Side-chain replacements in an antibody against a Rhizobium monooxygenase

The starting design is an antibody Fv with this sequence: VH: QVQLQQSGPRLVRPSQTLSLTCAISGDSISNRYAKWSWIRQSPSRGLEWLGRTYYSGRWNNDYAVSVKSRITVNPDTSRNQFTLQLNSVTPEDTALYYCARVEKRHIKDEVIKRYYWGQGTLVTVSS VL: QSALTQPASVSGSPGQSITISCTGTSSFVKLYGGVNWYQQHPDKAPKVLLYENSKRPSGVSSRFSGSKSGNTASLTISGLQAEDQADYHCSSSVLIGSYVFGGGTKLTVL

Its target is an antibiotic biosynthesis monooxygenase from Rhizobium: MSQQLTVIAHLVTWPEKVDEAKTAMLLLIEKTRSEDGCVDYDLHQDNDNPMEFTFYEIWKNRQAWEEHMEMPYLKEFVARGDEFFEIEPKIRFMAMISGRR

The predicted pose of the binder on its target:
């Protein structure tokens, strides 16, 4: 349990790109959840500001997350980042200390 | 044309608050395509990004981890300016402070970026 | 310590090409991490040379080019000229919503 990695990624779209970015981010879900090292991979939209999104991710270890970042579908998404997002993603790396159910 | 004019004291005593103002002409501080930043430069640490304020549906702030406990960047829409406040300064906060405007827009398939810097304010922290 | 490492100095003769590296100490520099490059002459504010690794703003000479491979970005100056003597900085976002600069590189034109 101490070696799992939690990743919180916060993203803010351009106002005119909310639906397009949401669609592109949702396409990552099935592919990412199929990766051997992926424990959880969930996309959230802020209740008050529809331009704000958060990925909540749990990976078996840091290496698994680094392998995820090299996947072709993720590289293609990242390459379109400026098309979708007005700021750089804000990513935090954390350890779950309460244990997993 | 966009211009950034800095003002504020150039000498601050240790433990006090460093306070600088950046006045904007030629643009609105509420321009959602612009990010309003403070950056400092010293011989020992080079360039350091300190933080920013910007409007994107609401006012937002981002701060560098190294100063996050001491820094505030505030917009002032009525005066079209933004401020830096850095609390509890030490001589290590002595630096040339810049305000900057970074505009980023996405039009069709092209990202356009424009950068504007103030002239800098040398702030000395000493007793 | 900076999250972006640059050589402290480089030198070259007029007409040569030189390259300045910028290496991230963390894979987080790669995420959306288009690297920016800045030129700074003495007593002047930095001027953007390149953004997003290789894009030139209007008015920047095509002698300045950039690339990124793995965790290292490079600025190349071809046809080196005396006015290229300056400090060069790289920057990139880090994953907690902030930017970092490299330590800077002093270019001397001999």
């Amino acid at each position: 349990m101490s070696q799992q990695l939690t990743v919180i990624a916060h993203l803010v779209t351009w106002p005119e790109k909310v639906d397009e970015a949401k669609t592109a981010m949702l396409l990552l879900i099935e592919k990412t959840r199929s990766e051997d090292g992926c424990v959880d991979y969930d996309l959230h939209q802020d209740n008050d500001n529809p331009m704000e999104f958060t990925f909540y991710e749990i990976w078996k270890n840091r290496q698994a997350w680094e392998e995820h970042m090299e996947m072709p579908y993720l590289k293609e998404f990242v390459a379109r980042g400026d098309e979708f997002f007005e700021i750089e993603p804000k990513i935090r790396f954390m350890a779950m200390i309460s244990g997993r159910r | 044309q966009v211009q950034l004019q800095q003002s504020g004291p150039r000498l601050v005593r240790p433990s006090q608050t460093l306070s600088l103002t950046c006045a904007i002409s030629g643009d609105s501080i509420s321009n959602r395509y612009a990010k309003w930043s403070w950056i400092r430069q010293s011989p020992s640490r080079g360039l350091e990004w300190l933080g920013r304020t910007y409007y994107s549906g609401r006012w937002n702030n981002d701060y560098a981890v190294s100063v996050k406990s001491r820094i505030t960047v505030n917009p002032d829409t009525s005066r079209n300016q933004f401020t830096l406040q850095l609390n509890s300064v030490t001589p290590e906060d002595t630096a040339l402070y810049y305000c900057a405007r970074v505009e980023k827009r996405h039009i069709k398939d092209e990202v356009i970026k424009r950068y504007y810097w103030g002239q800098g304010t040398l702030v000395t922290v000493s007793s | 310590q900076s999250a972006l490492t640059q050589p402290a100095s480089v030198s070259g003769s007029p007409g040569q090409s030189i390259t300045i590296s910028c290496t991230g100490t963390s894979s987080f520099v790669k995420l959306y991490g288009g690297v920016n490059w800045y030129q700074q002459h003495p007593d002047k504010a930095p001027k953007v040379l390149l953004y997003e690794n290789s894009k030139r703003p209007s008015g920047v000479s095509s002698r300045f080019s950039g690339s990124k491979s793995g965790n290292t970005a490079s600025l190349t100056i071809s046809g080196l000229q005396a006015e290229d003597q300056a400090d060069y900085h790289c920057s990139s976002s880090v994953l907690i919503g902030s930017y970092v600069f490299g330590g800077g590189t002093k270019l001397t034109v001999l």

The complexes described here are computed models, and every outcome is a prediction drawn from them, not a measurement. Antibody residues carry H: or L: for the heavy or light chain, target residues have no prefix, and each chain is numbered sequentially.

At the start, the heavy chain lies over the target loops bearing Trp14 and Glu86, with salt bridges from H:Arg52 to Glu88, H:Lys104 to Asp82 and H:Asp62 to Lys90. The light chain rests against helical residues such as Trp65 and Met69, and L:Leu95 pairs its backbone with Ile91 in a strand. This design is the first reference, and each round modifies the reference and is compared with it.

What happens with glutamate in place of L:Phe28?

Predicted affinity is essentially unchanged, so the reference stays. The phenylalanine lies against Arg62 and Phe93, whereas the glutamate finds no lasting partner, and L:Lys30 loses its salt bridge to Glu70. The ring's contacts appear to be dispensable.

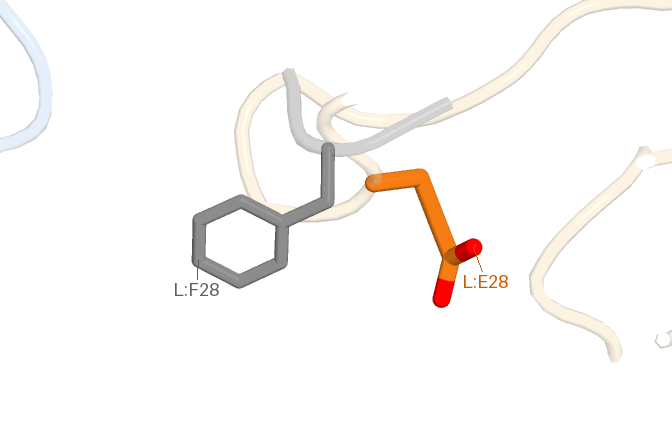
Glutamate (orange) in place of L:Phe28 (gray, overlaid on the new pose), with no target residue close enough to appear in blue. Here and below, any dashes link polar atoms that lie close in one sampled model; the description keeps to bonds found in a majority of the models.

How does tryptophan fare in place of L:Ser93?

Predicted binding is far stronger, and this variant becomes the reference. Serine rests only on Glu88, while tryptophan covers Glu88 and Lys90 and hydrogen-bonds to the Pro89 backbone. The pose also shifts, and new contacts include a salt bridge from H:Lys113 to Asp82. An indole plausibly suits this spot because it can lie along the carbon stems of charged side chains while donating a hydrogen bond.

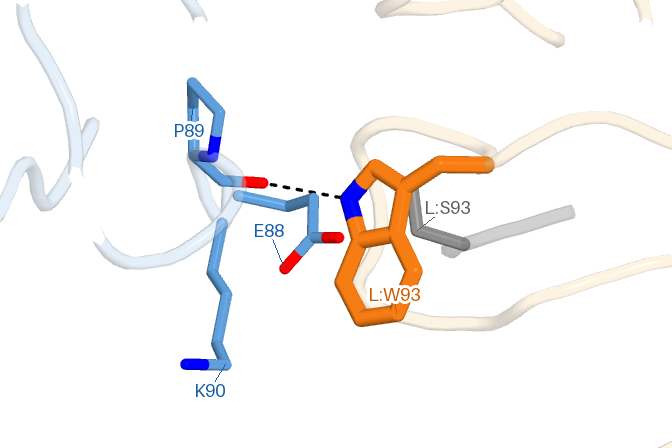
Tryptophan in place of L:Ser93, with target Glu88, Pro89 and Lys90.

What about leucine in place of L:Tyr32, with aspartate in place of L:Gly97?

Predicted affinity decreases sharply, and neither is kept. The tyrosine nestles among Val78, Gly81, Asp82, Glu88 and Pro89, hydrogen-bonding to Gly81 and Asp82. Leucine, shorter and without a hydroxyl, only grazes Val78 and Ile91. The aspartate makes fuller contact with Lys90 than glycine does, but L:Leu95 loses its backbone bond to Ile91. Removing the tyrosine is a likely cause, though the two effects cannot be separated.

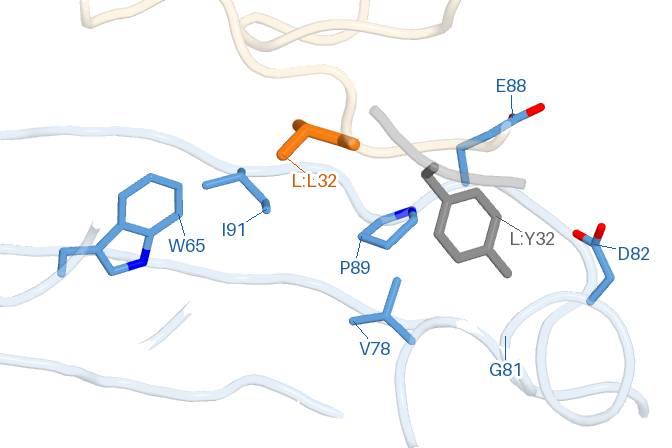
Leucine in place of L:Tyr32, with target residues including Val78, Gly81, Asp82 and Ile91.

What does lysine do in place of H:Arg32?

Predicted binding is weaker, so arginine stays. Arginine touches Pro15 and forms a salt bridge with Glu86, which lysine scarcely reaches. The bridge from H:Lys113 to Asp82 disappears too. Since the charge is the same, arginine's length and broad guanidinium group probably matter.

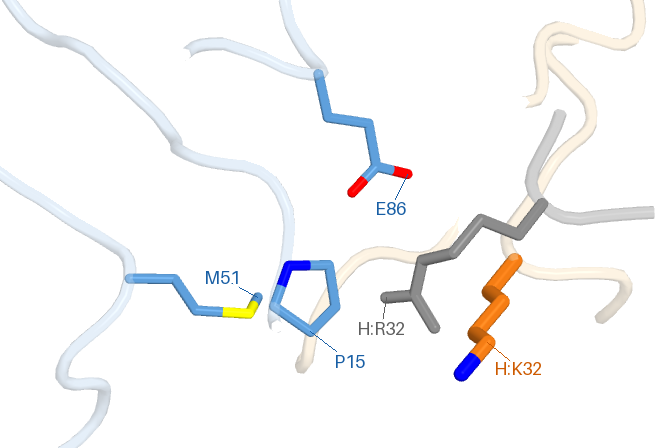
Lysine in place of H:Arg32, with target Pro15, Met51 and Glu86.

What follows from methionine in place of H:Ser56 and leucine in place of H:His106?

Predicted affinity increases, and both enter the reference. Methionine trades serine's hydrogen bond to Glu86 for packing against Glu86 and Ile87. Leucine keeps histidine's contacts with Trp14, Glu16 and Lys17, minus the hydrogen bond to Glu16, and nearby H:Asp109 gains a salt bridge to Lys17. Nonpolar contact may be worth more here than the lost bonds, but neither replacement can be credited alone.

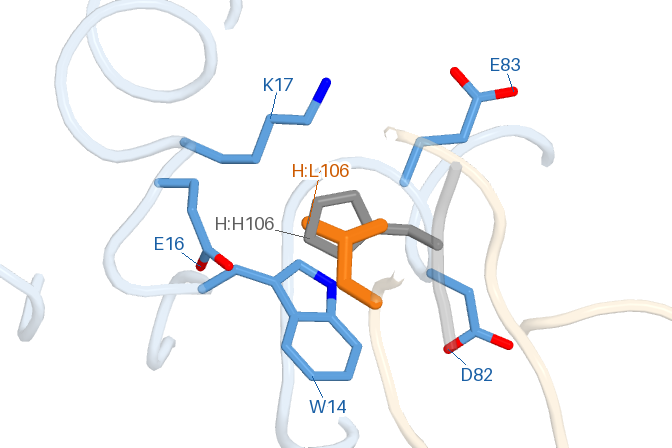
Leucine in place of H:His106, with target residues including Trp14, Glu16 and Lys17.

How do glutamine in place of H:Asn61 and asparagine in place of L:Phe28 compare?

The variant is about level by the score, and the reference holds. Either amide at H:61 merely brushes Lys90. At L:28, the ring's contact with Glu66 gives way to glancing contact with Arg62 and Glu66. Neither position seems to bear much load.

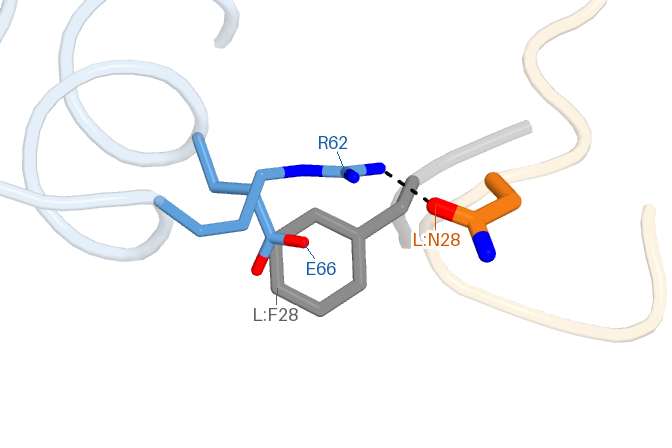
Asparagine in place of L:Phe28, the old binder overlaid on the new pose, with target Arg62 and Glu66.

What comes of tyrosine in place of H:Met56, with glutamate in place of L:Phe28?

This pair is superior by the score, and both are carried forward. Tyrosine retains the contacts with Glu86 and Ile87 and extends to Val12. L:28 leaves Glu66 and makes a backbone hydrogen bond to Arg62, while L:Tyr32 gains contact with Phe85. Because the glutamate alone is neutral in the starting design, the tyrosine's wider coverage is the likelier explanation, though it is not tested separately.

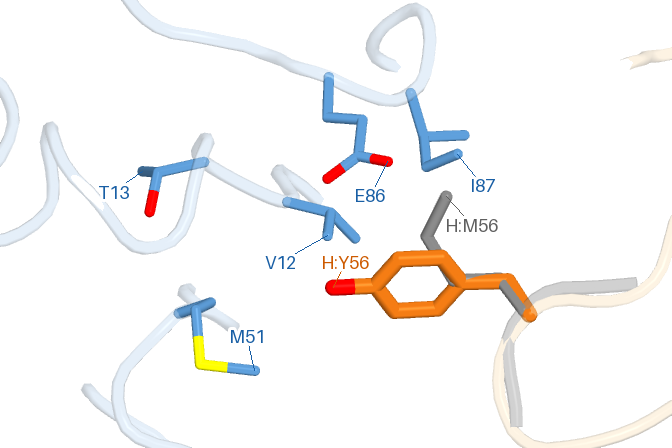
Tyrosine in place of H:Met56, with target residues including Val12, Glu86 and Ile87.

What about arginine in place of H:Lys35 and tyrosine in place of H:Arg52?

Predicted affinity decreases, and the pair is dropped. Where lysine only skims the target, the new arginine bonds to the Glu86 backbone and forms a salt bridge with Glu88. At H:52, a salt bridge to Glu88 becomes a hydrogen bond. L:Tyr32 and L:Trp93 also lose their bonds to the backbones of Asp82 and Pro89, so relocating the charge may unsettle the surrounding network.

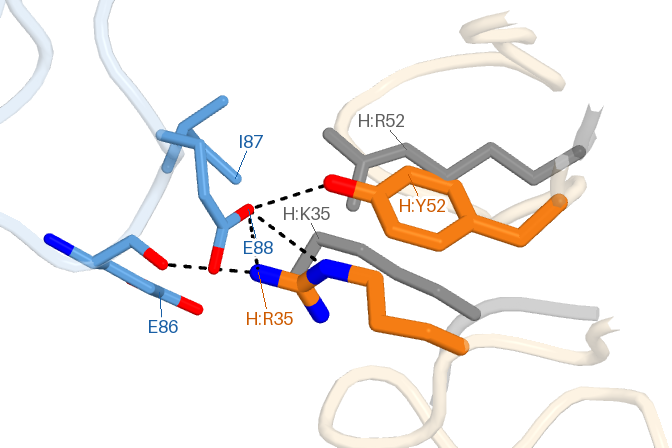
Arginine in place of H:Lys35 and tyrosine in place of H:Arg52, with target Glu86, Ile87 and Glu88.

How does lysine in place of H:Arg32 fare alongside arginine in place of L:Trp93?

Predicted binding is much weaker, and the reference stands. Lysine again forfeits the Glu86 salt bridge. Arginine at L:93 preserves the Glu88 contact and the Pro89 hydrogen bond but no longer lies against Lys90, whose charge it shares. The drop exceeds that for lysine alone in an earlier reference, suggesting that losing the indole adds to the cost.

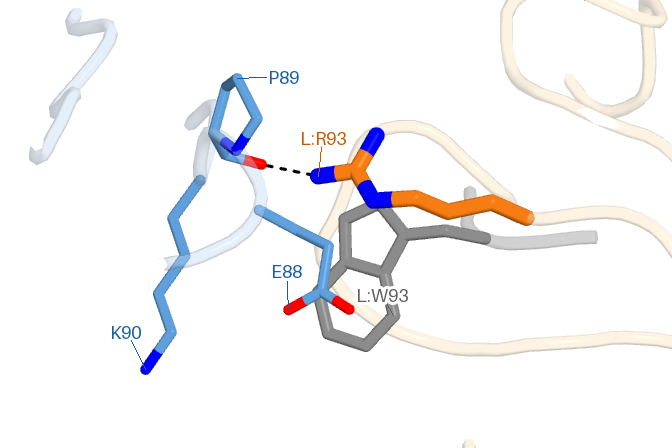
Arginine in place of L:Trp93, with target Glu88, Pro89 and Lys90.

What is the effect of asparagine in place of L:Glu28?

Predicted affinity hardly moves, and glutamate remains. The backbone hydrogen bond to Arg62 gives way to faint contact with Arg62 and Glu66, which implies that this bond contributes little.

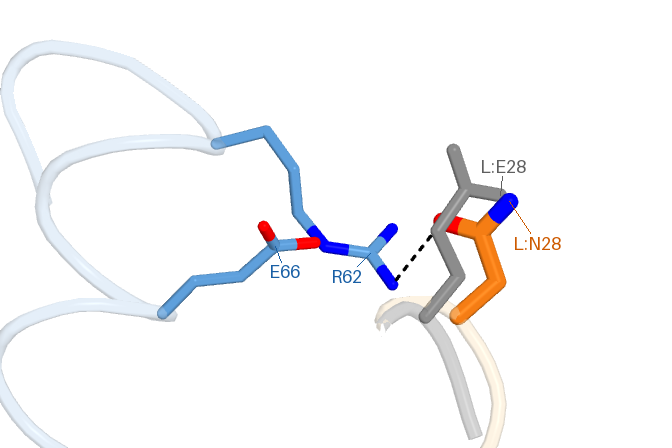
Asparagine in place of L:Glu28, with target Arg62 and Glu66.

What happens with tryptophan in place of H:Leu106 and lysine in place of L:Tyr99?

The result is inferior by the score and is set aside. Tryptophan still meets Trp14 and Lys17 but exchanges Glu16 for Glu83, and the bridge from H:Asp109 to Lys17 breaks. Lysine at L:99 loses tyrosine's hydrogen bond to Glu88 and, despite its complementary charge, settles on no target residue. Either replacement could be responsible.

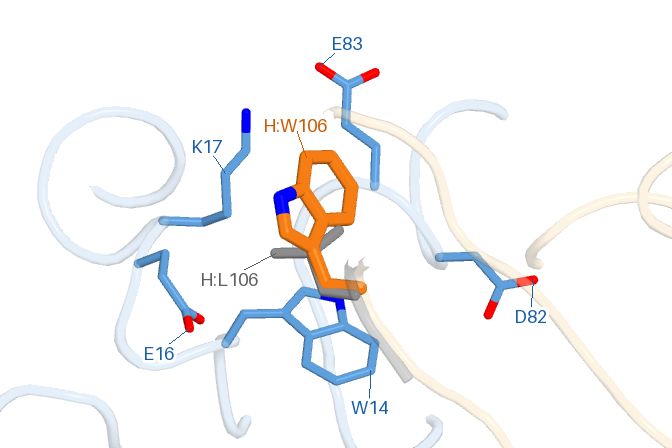
Tryptophan in place of H:Leu106, with target residues including Trp14, Lys17 and Glu83.

And with leucine in place of H:Tyr56 and methionine in place of H:Lys104?

Predicted binding is weaker, so neither is adopted. Leucine holds on to Ile87 but not Val12 or Glu86. Methionine lies against Trp14 as lysine does, but without an ammonium group it loses the Asp82 salt bridge and the hydrogen bonds to the Phe85 and Glu86 backbones. Both losses may contribute.

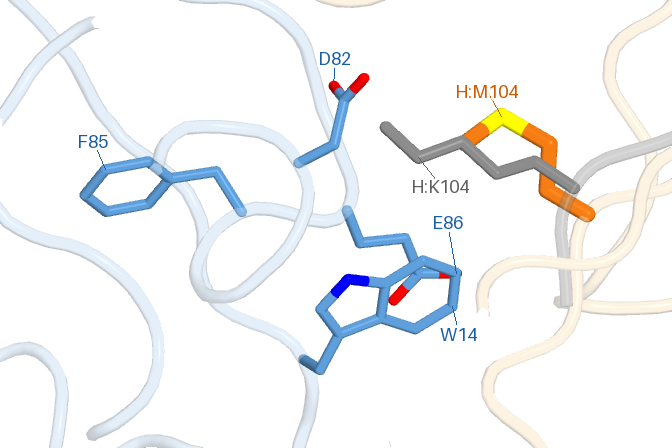
Methionine in place of H:Lys104, with target Trp14, Asp82, Phe85 and Glu86.

What do aspartate in place of L:Glu28 and isoleucine in place of L:Lys30 do together?

Predicted binding is about the same, leaving the reference as it is. Aspartate forms a salt bridge with Arg62 but sits near the like-charged Glu66. Isoleucine keeps lysine's contact with Met69 while giving up Trp65 and the Glu70 salt bridge. Gains elsewhere, including a bridge from H:Lys104 to Glu88, may offset these losses and those of hydrogen bonds from L:Tyr32 and L:Trp93.

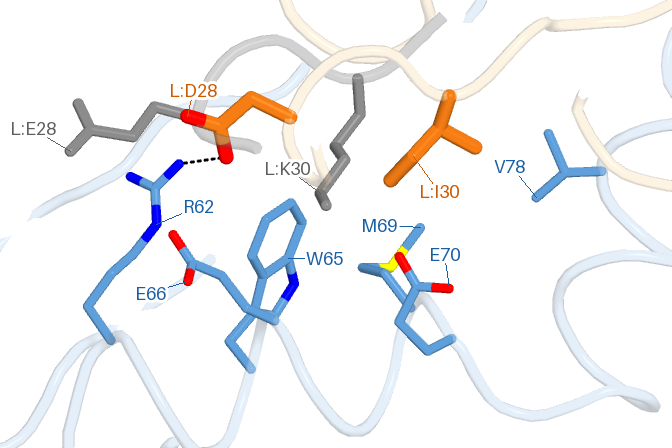
Aspartate in place of L:Glu28 and isoleucine in place of L:Lys30, with target residues including Arg62, Glu66, Met69 and Glu70.

What about aspartate in place of L:Glu28 by itself?

Predicted affinity holds steady, and the replacement is not kept. A salt bridge to Arg62 takes over from the backbone hydrogen bond without evident benefit, perhaps because water competes well for these charges.

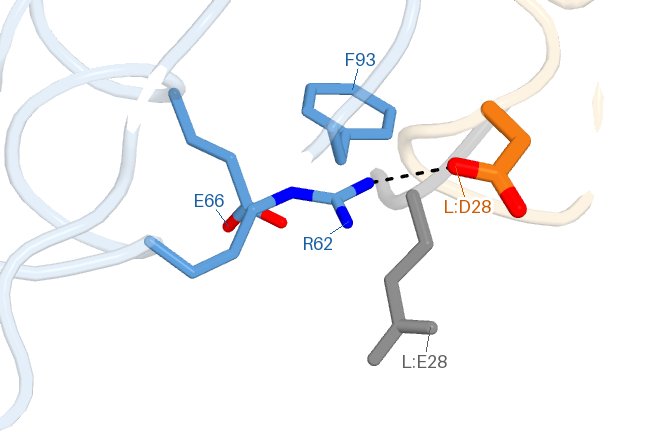
Aspartate in place of L:Glu28, with target Arg62, Glu66 and Phe93.

How do glutamate in place of H:Arg105 and aspartate in place of L:Leu95 fare?

Predicted affinity decreases steeply, and both are discarded. H:105 only grazes Trp14 either way. Leucine at L:95 sits against Pro89 and Ile91 and pairs with the Ile91 backbone, whereas aspartate keeps no stable contact. L:Lys30 also lets go of Trp65 and Met69. A carboxylate probably suits the nonpolar patch at Ile91 poorly, though the charge reversal at H:105 may also hurt against so acidic a site.

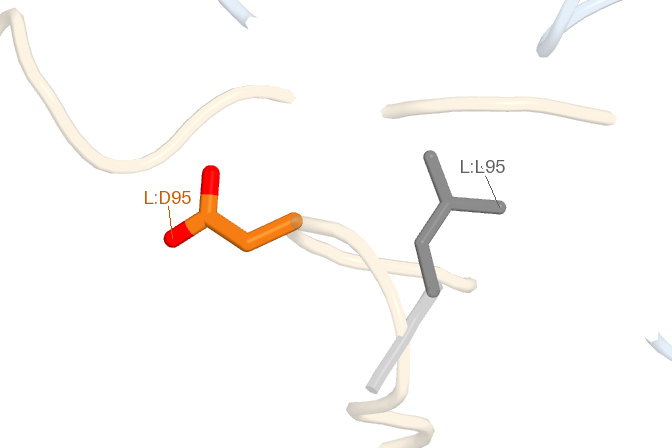
Aspartate in place of L:Leu95, the old binder overlaid on the new pose, with no target residue near enough to draw.

Which design ranks best overall?

It is the reference set in the seventh round, with L:Trp93, H:Leu106, H:Tyr56 and L:Glu28. Its interface is modelled with confidence, and its predicted binding is far stronger than the starting design's.

Its sequence is: VH: QVQLQQSGPRLVRPSQTLSLTCAISGDSISNRYAKWSWIRQSPSRGLEWLGRTYYYGRWNNDYAVSVKSRITVNPDTSRNQFTLQLNSVTPEDTALYYCARVEKRLIKDEVIKRYYWGQGTLVTVSS VL: QSALTQPASVSGSPGQSITISCTGTSSEVKLYGGVNWYQQHPDKAPKVLLYENSKRPSGVSSRFSGSKSGNTASLTISGLQAEDQADYHCSSWVLIGSYVFGGGTKLTVL

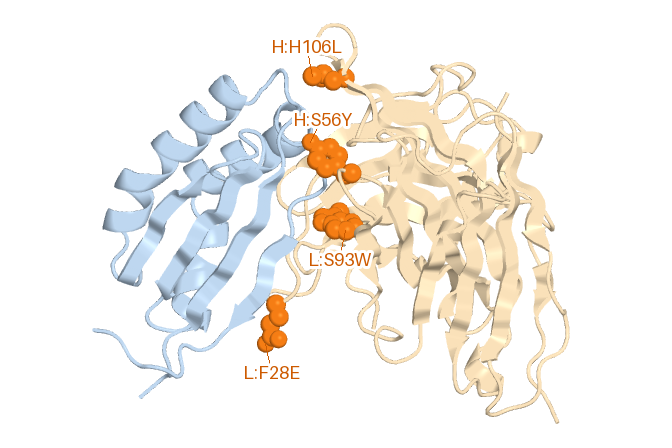
The whole final complex, with the target pale blue, the binder pale orange and side chains that differ from the start as orange spheres.

What does this target want from a binder?

The predictions favor well-placed positive charges facing its acidic residues: arginine at H:32 for Glu86, arginine at H:52 for Glu88 and lysine at H:104 for Asp82. They also favor aromatic side chains that can hydrogen-bond along the stretch from Gly81 to Lys90, namely tryptophan at L:93 and tyrosine at L:32 and L:99. Around these, they favor leucine at L:95 against Pro89 and Ile91, tyrosine at H:56 over Val12 and Ile87, and leucine at H:106 beside Trp14. The preferences at L:93 and H:32 rest on single replacements, while the others are inferred from pairs.

The models argue against treating lysine as equivalent to arginine at H:32, swapping these aromatics for smaller or charged residues, or putting a negative charge at L:95. L:28 accepts phenylalanine, glutamate, asparagine and aspartate about equally, and even an added salt bridge there leaves predicted binding much the same.